User: I'm trying to learn what an antibody needs in order to hold a surface that offers very little grease. The site is on 4-oxalocrotonate tautomerase from Orbaceae: helices and a loop where a leucine and a tyrosine sit among acids, lysines and polar side chains. A binder has to cover the apolar part without stranding charges or setting like against like. Here are the sequences.
Target: MPILTLTTSIAITESKQEKIAKSLTTLTSQCLHKNKDVTMVNIVPDHGLWFGANGLVTDAVYQLSIFITAGTNTEKDIVSWLDETWQYLRKELDIADDSVCYTSVLNNDGTNWGFNGINQSTRNKT
Starting antibody, heavy and light variable domains: VH: QVQLVQSGPEVKKPGTSMKISCKASGFDISFSRMQWVRQARGQRLEWIGWISAFSGNTNYAQKFQERVTITRDMSTSTAYMELSSLRSEDTAVYYCAAELLGDEYSDYWGQGTLVTVSS VL: DIQMTQSPSSLSASVGDRVTITCRASQSVYSDLNWYQQKPGRAPKLLIYAASSLQSGVPSRFSGSGSGTDFTLTISSLQPEDFATYYCQQDYGRPYTFGQGTKLEIK

Predicted starting complex, target first:
Amino acid sequence: MPILTLTTSIAITESKQEKIAKSLTTLTSQCLHKNKDVTMVNIVPDHGLWFGANGLVTDAVYQLSIFITAGTNTEKDIVSWLDETWQYLRKELDIADDSVCYTSVLNNDGTNWGFNGINQSTRNKT
Amino acid sequence: QVQLVQSGPEVKKPGTSMKISCKASGFDISFSRMQWVRQARGQRLEWIGWISAFSGNTNYAQKFQERVTITRDMSTSTAYMELSSLRSEDTAVYYCAAELLGDEYSDYWGQGTLVTVSS
Amino acid sequence: DIQMTQSPSSLSASVGDRVTITCRASQSVYSDLNWYQQKPGRAPKLLIYAASSLQSGVPSRFSGSGSGTDFTLTISSLQPEDFATYYCQQDYGRPYTFGQGTKLEIK
């Protein structure tokens, strides 16, 4: 039941945001074996991003994060997801090859997060 | 407008290789996964593998892993599937199919390529 | 590999009948289940994706239901053009696997 957040420096139309959300959901299912039906994608377009301590980034860049339950994916899965989402997003958002786009995988203990009032550890036992 | 056109039928001897092309038109292949599926006469469809056109990464069914190579050429919008060490049981119709990321009805199929493996 | 088992293997029905085809996965595939129609000599055609979502251009008499391991394709009022073989396919786990097919013959 992963939660993705994509924050980017560029404006994105609603139509393109929908494409990106569906694409990231598919890649997360294929690389991390997550259920598409309960994958959430949050997109924050046209957002100020600073890099190098002194500069607002004016070129297209993004930051991507995903919350997943710890112990549910191998390093091989995560490496695949990191590469596939980078290759997809750099083409979709026209990111220059020398840009720095951070991506993080947040492995959270299944007791510490969940949805609708029930943690992931309890849902995994049923 | 979306079209996948495969190369023509092939007749091959056991122990040889075959390579099928699948040329895409009417869409941007760079956001697709190009899949290969085969069907022997009277049998169910069998998934062979795919290539992510945007990354070049491949995934193969274990059954084919040692004999199959899937590639793509972005400049010609063409995917290829090569199967080596052919056997008579490899006789089938081979299909390519495209999944366009972000398209909720992006299941496009080529016309199929009959490959016959006989002595 | 996730095995997909369809029932029945073949079926005869009349125009106007309600037809139901079932598919069982050997393990949960959640809603990652597709239904295809294939006519002789043709590539498969996607009817239903994500267990229950109707593909664009597919008549509304086709519907899908189920989740987990048990899935159903329903044709609410059979038409002559529905003579075909139907396949379920899971795309949850690799290799993606298909059912053995259900051949639908019109009486």
How should I read the residue numbers and the outcomes?

Expert: Numbers run sequentially along each chain. No antibody discussed here has been made or assayed; the structures and the effects on binding are all computed. The starting antibody is our first template, and a change stays only if the variant is predicted to beat the template of the moment.

User: I wonder if you could help me understand the effect of heavy F31Y together with light D91W on how well the binder recognises the target. Heavy F31, in CDR-H1, packs against the target's Y88, K91 and E92, while light D91, in CDR-L3, has no lasting contact.

Expert: Predicted recognition suffers badly, so the template stays as it is. The model finds no reliable placement for this variant, so there are no new contacts to read. Tyrosine adds a polar hydroxyl and tryptophan a lot of bulk, but the pair can't tell us which does the harm.

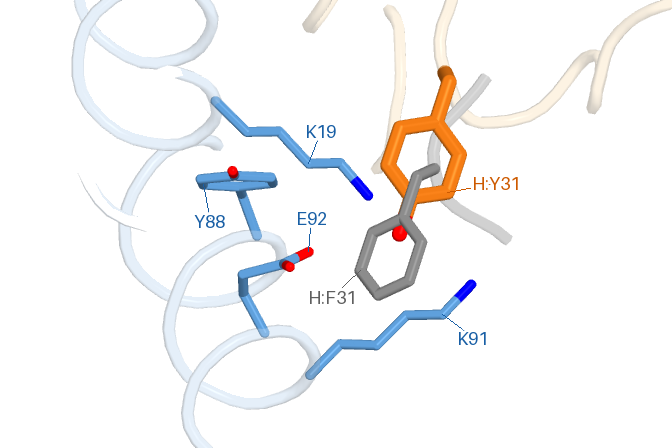
Close-up of heavy F31Y near the target's K19, Y88, K91 and E92, with the old side chain in gray, the new one in orange and the target in blue. Throughout, dashed lines are the polar contacts of just the one model drawn; the description keeps to bonds found in a majority of the models.

User: Should heavy G102E with light Y96F be avoided? Heavy G102, in CDR-H3, gives a backbone H-bond to the target's S23. Light Y96, in CDR-L3, only grazes Q30.

Expert: No, the pair is predicted to improve binding, and both changes join the template. Heavy E102 now packs on the target's K19, and heavy L101 gains a backbone H-bond to T26. Light F96 has no lasting contact, and light Y30 lets go of N35. A negative side chain plausibly suits this lysine-bearing edge, though the two changes aren't separated.

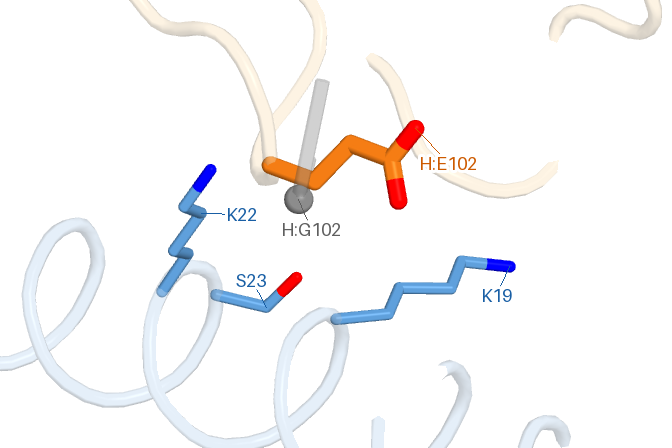
Close-up of heavy G102E with the target's K19, K22 and S23.

User: What happens to binding in the heavy L101I variant? In CDR-H3, L101 packs on the target's S23, L27 and Y88, and its backbone bonds to T26.

Expert: It likely goes down, and by a lot; leucine stays in the template. Yet isoleucine keeps the backbone H-bond to T26 and still packs on S23, T26 and Y88. The contact with L27 is missing, but that alone hardly accounts for so large a drop. The contacts leave this one largely unexplained.

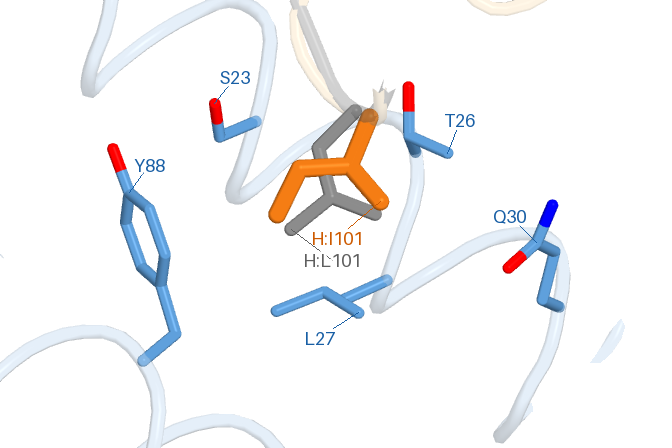
Close-up of heavy L101I with the target's S23, T26, L27, Q30 and Y88.

User: Does heavy F54L improve binding to the target? F54, in CDR-H2, lies across the target's L27, E84, Q87, Y88 and K91.

Expert: No, it is predicted to make binding worse, so F54 stays. Leucine touches only Q87 and K91, and elsewhere heavy R33 loses its salt bridge with E84. Leucine is apolar too, but smaller and without a ring, which probably leaves L27 and Y88 poorly covered.

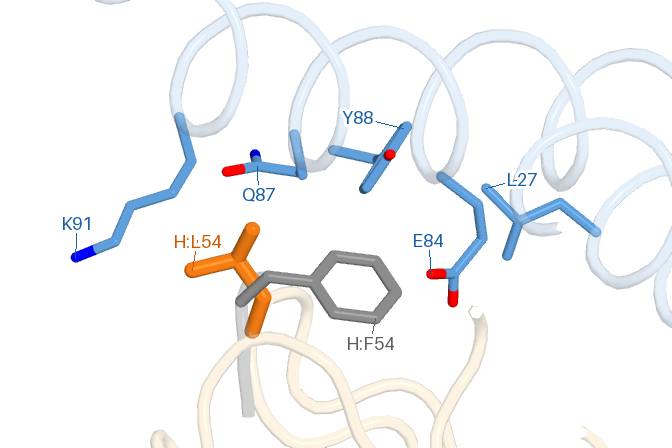
Close-up of heavy F54L with the target's L27, E84, Q87, Y88 and K91.

User: Could you give me your best estimate of whether heavy F54W plus heavy E104K strengthens, weakens or preserves binding to the target? F54 has the broad contacts we just discussed; E104, in CDR-H3, packs on the target's T26 and K36 and forms a salt bridge with K36.

Expert: Weakens, and heavily, by this estimate; neither change is kept. The variant has no dependable modelled pose. Lysine at 104 would set positive charge against K36, a likely problem, but the larger tryptophan may also contribute, and nothing here divides the blame.

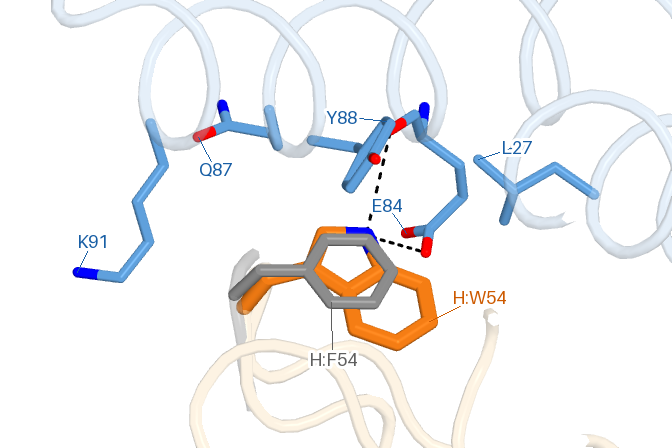
Close-up of heavy F54W with the target's L27, E84, Q87, Y88 and K91.

User: I wonder if you could help me understand the effect of heavy N57S on recognition. N57, in CDR-H2, H-bonds to the target's D83 and E84.

Expert: Recognition is predicted to suffer severely, and N57 remains. The model no longer places the antibody with any certainty. Serine can still H-bond, but it is shorter than asparagine and may not serve both acids.

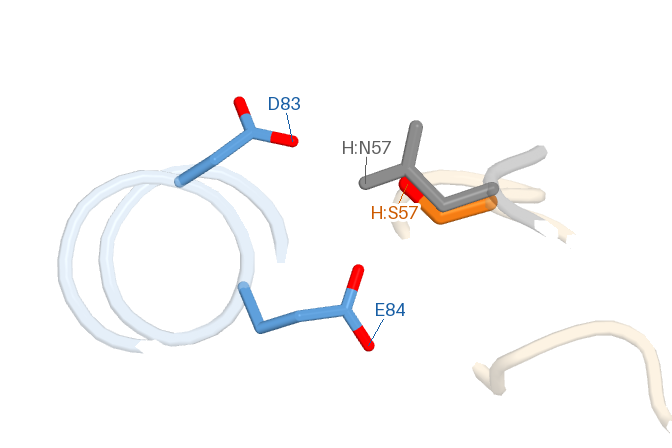
Close-up of heavy N57S, laid onto the earlier design's pose, with the target's D83 and E84.

User: Should heavy E102R be avoided? E102 currently packs on the target's K19.

Expert: Yes, predicted binding drops steeply, and the template keeps E102. The modelled antibody shifts to a different pose, where R102 packs on the target's N124 and H-bonds to the backbone of T126. Arginine reverses the charge beside K19, so repulsion is a reasonable explanation for its leaving the original site.

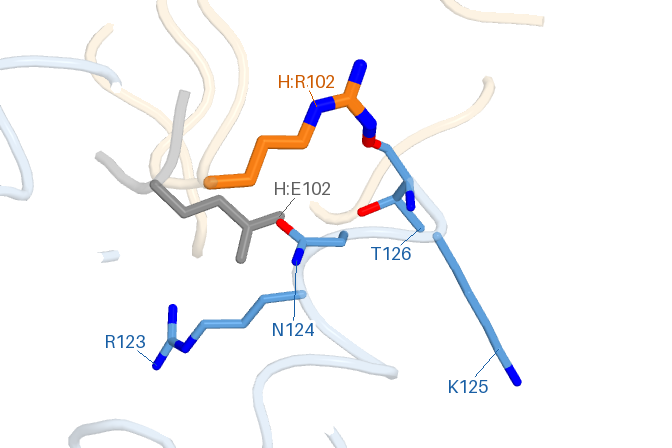
Close-up of heavy E102R, with the old binder laid onto the new pose, near the target's R123, N124, K125 and T126.

User: What happens to binding in the heavy F31L variant? In the present template F31 packs on the target's K19, Y88, K91 and E92.

Expert: It likely goes down, again by a wide margin, so F31 stays. No trustworthy pose emerges. This change stands alone, so the predicted loss belongs to it: leucine is apolar but lacks the flat aromatic ring that phenylalanine offers Y88 and the lysine side chains.

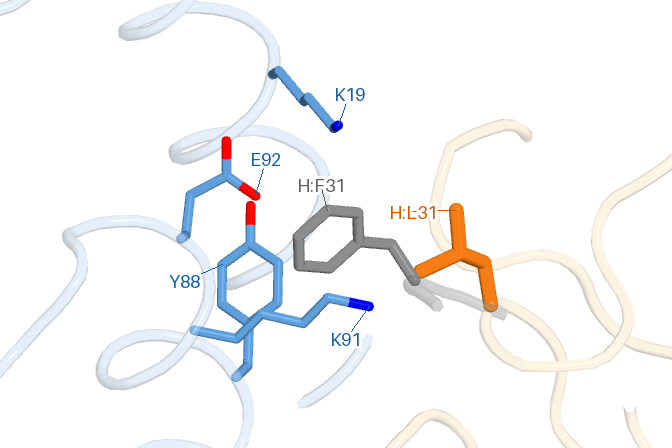
Close-up of heavy F31L with the target's K19, Y88, K91 and E92.

User: Does heavy F54Q improve binding to the target? It replaces the ring that covers the target's L27, E84, Q87, Y88 and K91 with a polar amide.

Expert: No, predicted binding becomes much worse, and F54 is retained. The antibody moves to another pose, where Q54 makes only fleeting contact with N116 and R123. A polar side chain is probably a poor partner for L27 and Y88; leucine, at least apolar, had a milder predicted cost.

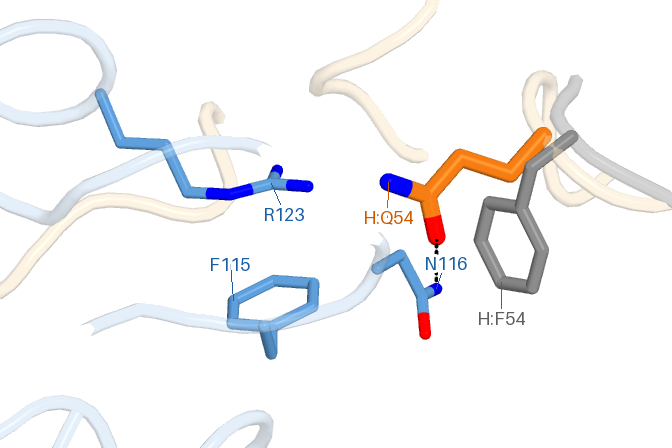
Close-up of heavy F54Q, with the old binder laid onto the new pose, near the target's F115, N116 and R123.

User: Could you give me your best estimate of whether heavy S52G strengthens, weakens or preserves binding? S52, in CDR-H2, H-bonds to the target's E84.

Expert: Weakens, by a large amount, on this estimate; S52 stays. The variant's pose can't be modelled with confidence. Glycine has no side chain, so it can't replace the hydroxyl that serves E84, which is the likeliest reason.

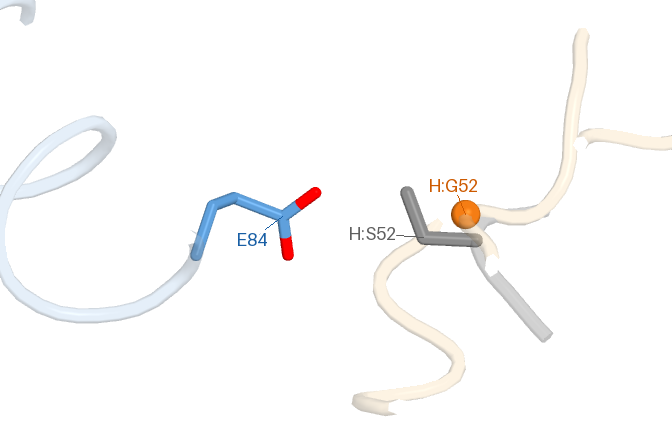
Close-up of heavy S52G, laid onto the earlier design's pose, with the target's E84.

User: I wonder if you could help me understand the effect of heavy S106F on recognition. S106 is in CDR-H3 but has no lasting contact with the target.

Expert: Recognition is predicted to suffer greatly, so S106 stays. The model gives no firm placement. With no contact to lose, the interface doesn't explain the result; a bulky ring may disturb the loop itself, but that is only a guess.

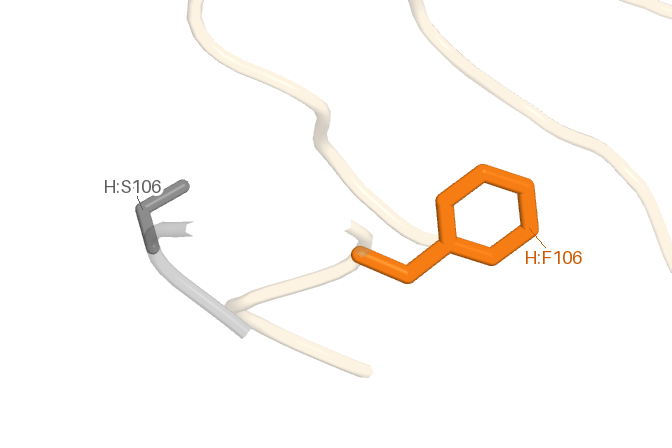
Close-up of heavy S106F, laid onto the earlier design's pose, with no target residue close enough to be drawn.

User: Should heavy L101S be avoided? L101 still packs on the target's S23, L27 and Y88, with its backbone bonded to T26.

Expert: Yes, a large drop in binding is predicted, and L101 remains. The modelled complex loses its definition. Serine is small and polar, so it probably can't supply the apolar contact that leucine gives L27 and Y88.

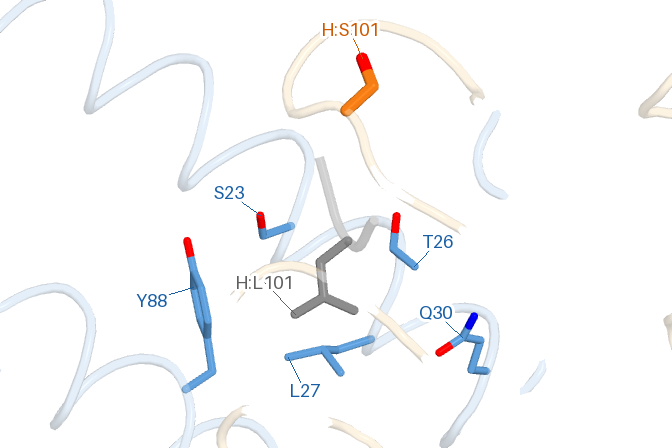
Close-up of heavy L101S, laid onto the earlier design's pose, with the target's S23, T26, L27, Q30 and Y88.

User: What happens to binding in the heavy R33Y variant? R33, in CDR-H1, packs on and H-bonds to the target's Q30 and forms a salt bridge with E84.

Expert: It likely goes up, and Y33 enters the template. Tyrosine packs on L27 and Q30 and H-bonds to E84. The gain may come from pairing an aromatic face for L27 with a hydroxyl for the acid, even though the salt bridge is gone.

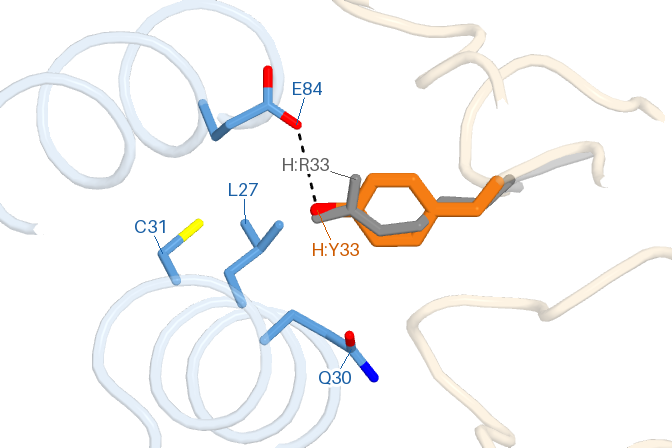
Close-up of heavy R33Y with the target's L27, Q30, C31 and E84.

User: Does heavy E99M improve binding to the target? E99, in CDR-H3, H-bonds to the target's Q30.

Expert: Yes, by prediction, and M99 is carried forward. Methionine packs on Q30 instead of H-bonding to it. Meanwhile Y33 no longer packs on Q30, and light Y92 loses its backbone H-bond to H33. The gain despite those losses may mean that a neutral, apolar side chain is easier to bury here than a charged one.

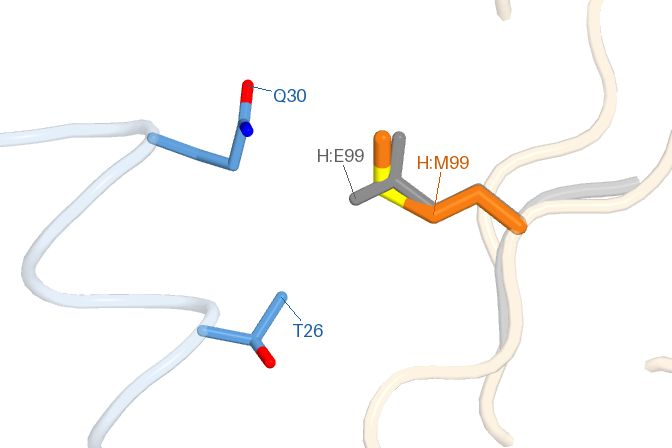
Close-up of heavy E99M with the target's T26 and Q30.

User: Could you give me your best estimate of whether heavy E104G strengthens, weakens or preserves binding? E104 packs on the target's T26 and K36 and has a salt bridge with K36.

Expert: Strengthens, by this estimate, so G104 joins the template. Its backbone H-bonds to K36, and E102 gains a backbone H-bond to S23. On the light chain, Y30 packs on N35 and S31 H-bonds to D37. Losing a salt bridge would normally count against a variant; perhaps the smaller residue lets its neighbors fit more closely.

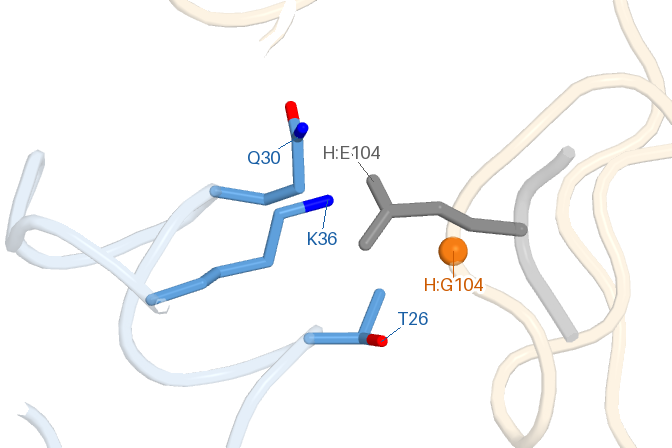
Close-up of heavy E104G with the target's T26, Q30 and K36.

User: I wonder if you could help me understand the effect of heavy G104R on recognition, now that G104 bonds to the target's K36 through its backbone.

Expert: Recognition is predicted to suffer, and glycine stays. R104 H-bonds to S29 and packs on K36, but E102 loses its backbone H-bond to S23 and light D91 loses one to Q30. Placing a positive side chain against K36 is a likely cost.

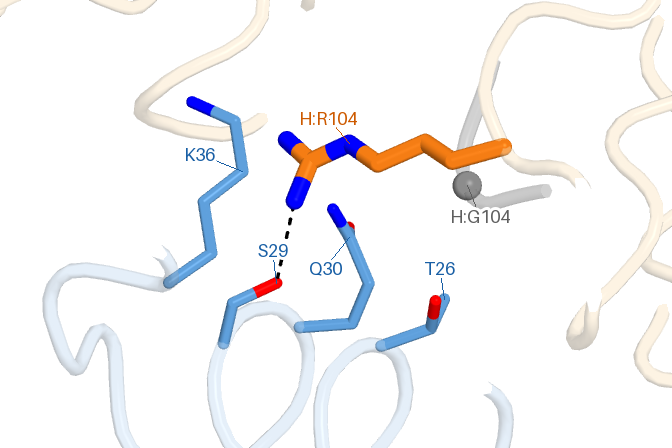
Close-up of heavy G104R with the target's T26, S29, Q30 and K36.

User: Should heavy L101I be avoided in this newer template? L101 has the same contacts as before: S23, L27 and Y88, plus the backbone bond to T26.

Expert: Not necessarily; it is predicted to be neutral here, so the template keeps leucine. Isoleucine packs on S23, T26, L27 and Y88 and retains the backbone H-bond. This time L27 remains covered, which fits the result, though the contacts don't show why the earlier background was so much less tolerant.

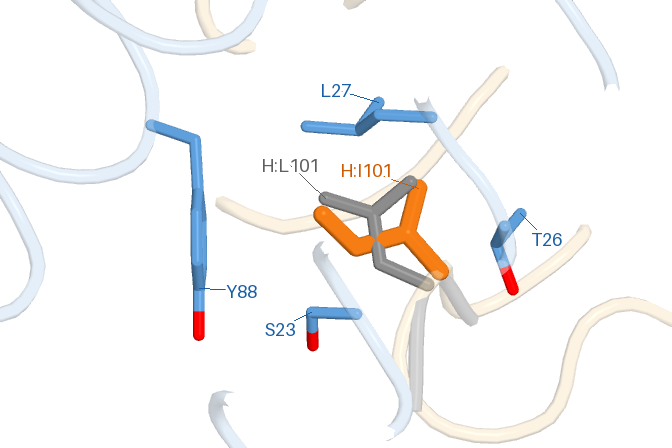
Close-up of heavy L101I in the newer template with the target's S23, T26, L27 and Y88.

User: Which design finishes as the best, and what does this target want from a binder?

Expert: The best is the template carrying heavy R33Y, E99M, G102E and E104G with light Y96F. It is predicted to bind far better than the starting antibody.
Final design, heavy and light variable domains: VH: QVQLVQSGPEVKKPGTSMKISCKASGFDISFSYMQWVRQARGQRLEWIGWISAFSGNTNYAQKFQERVTITRDMSTSTAYMELSSLRSEDTAVYYCAAMLLEDGYSDYWGQGTLVTVSS VL: DIQMTQSPSSLSASVGDRVTITCRASQSVYSDLNWYQQKPGRAPKLLIYAASSLQSGVPSRFSGSGSGTDFTLTISSLQPEDFATYYCQQDYGRPFTFGQGTKLEIK
The predictions favor an apolar center on the heavy chain. F31 and F54 cover the area around the target's Y88, and at both positions leucine is predicted to be worse. Glutamine at 54 fares worse still, while Y31 and W54 were seen only alongside other changes. Position 101 needs an apolar side chain: leucine is the safer choice, isoleucine depends on the background, and serine does badly. Y33 adds contact with L27 while reaching E84, and M99 suits Q30 better than glutamate does.

Around that center, polarity should match the target. S52 and N57 serve the acids D83 and E84, and neither glycine at 52 nor serine at 57 is an adequate substitute. S55 also bonds to E84, but was never varied. Near K19 and K22, E102 is favored over arginine; its advantage over the original glycine is less certain, because it arrived with light F96. By K36, glycine at 104 is favored over glutamate and arginine, while light D32 supplies a salt bridge that was not itself tested.

What to avoid, then, is positive charge at heavy 102 or 104, polar replacements at 54 or 101, and a bulky ring at 106, even though that residue touches nothing.

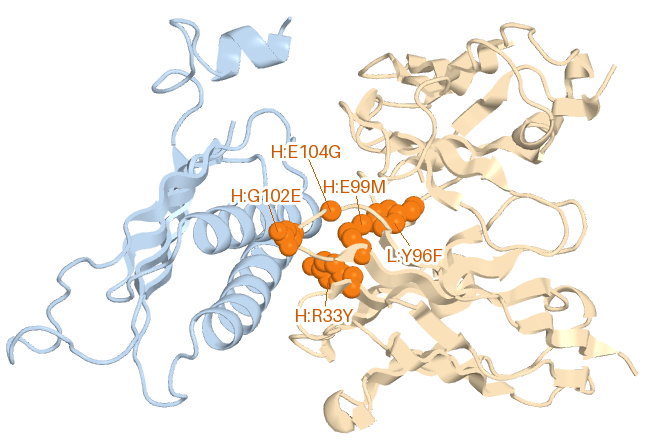
The whole final complex, with the target in pale blue, the binder in pale orange and the side chains that differ from the start as orange spheres.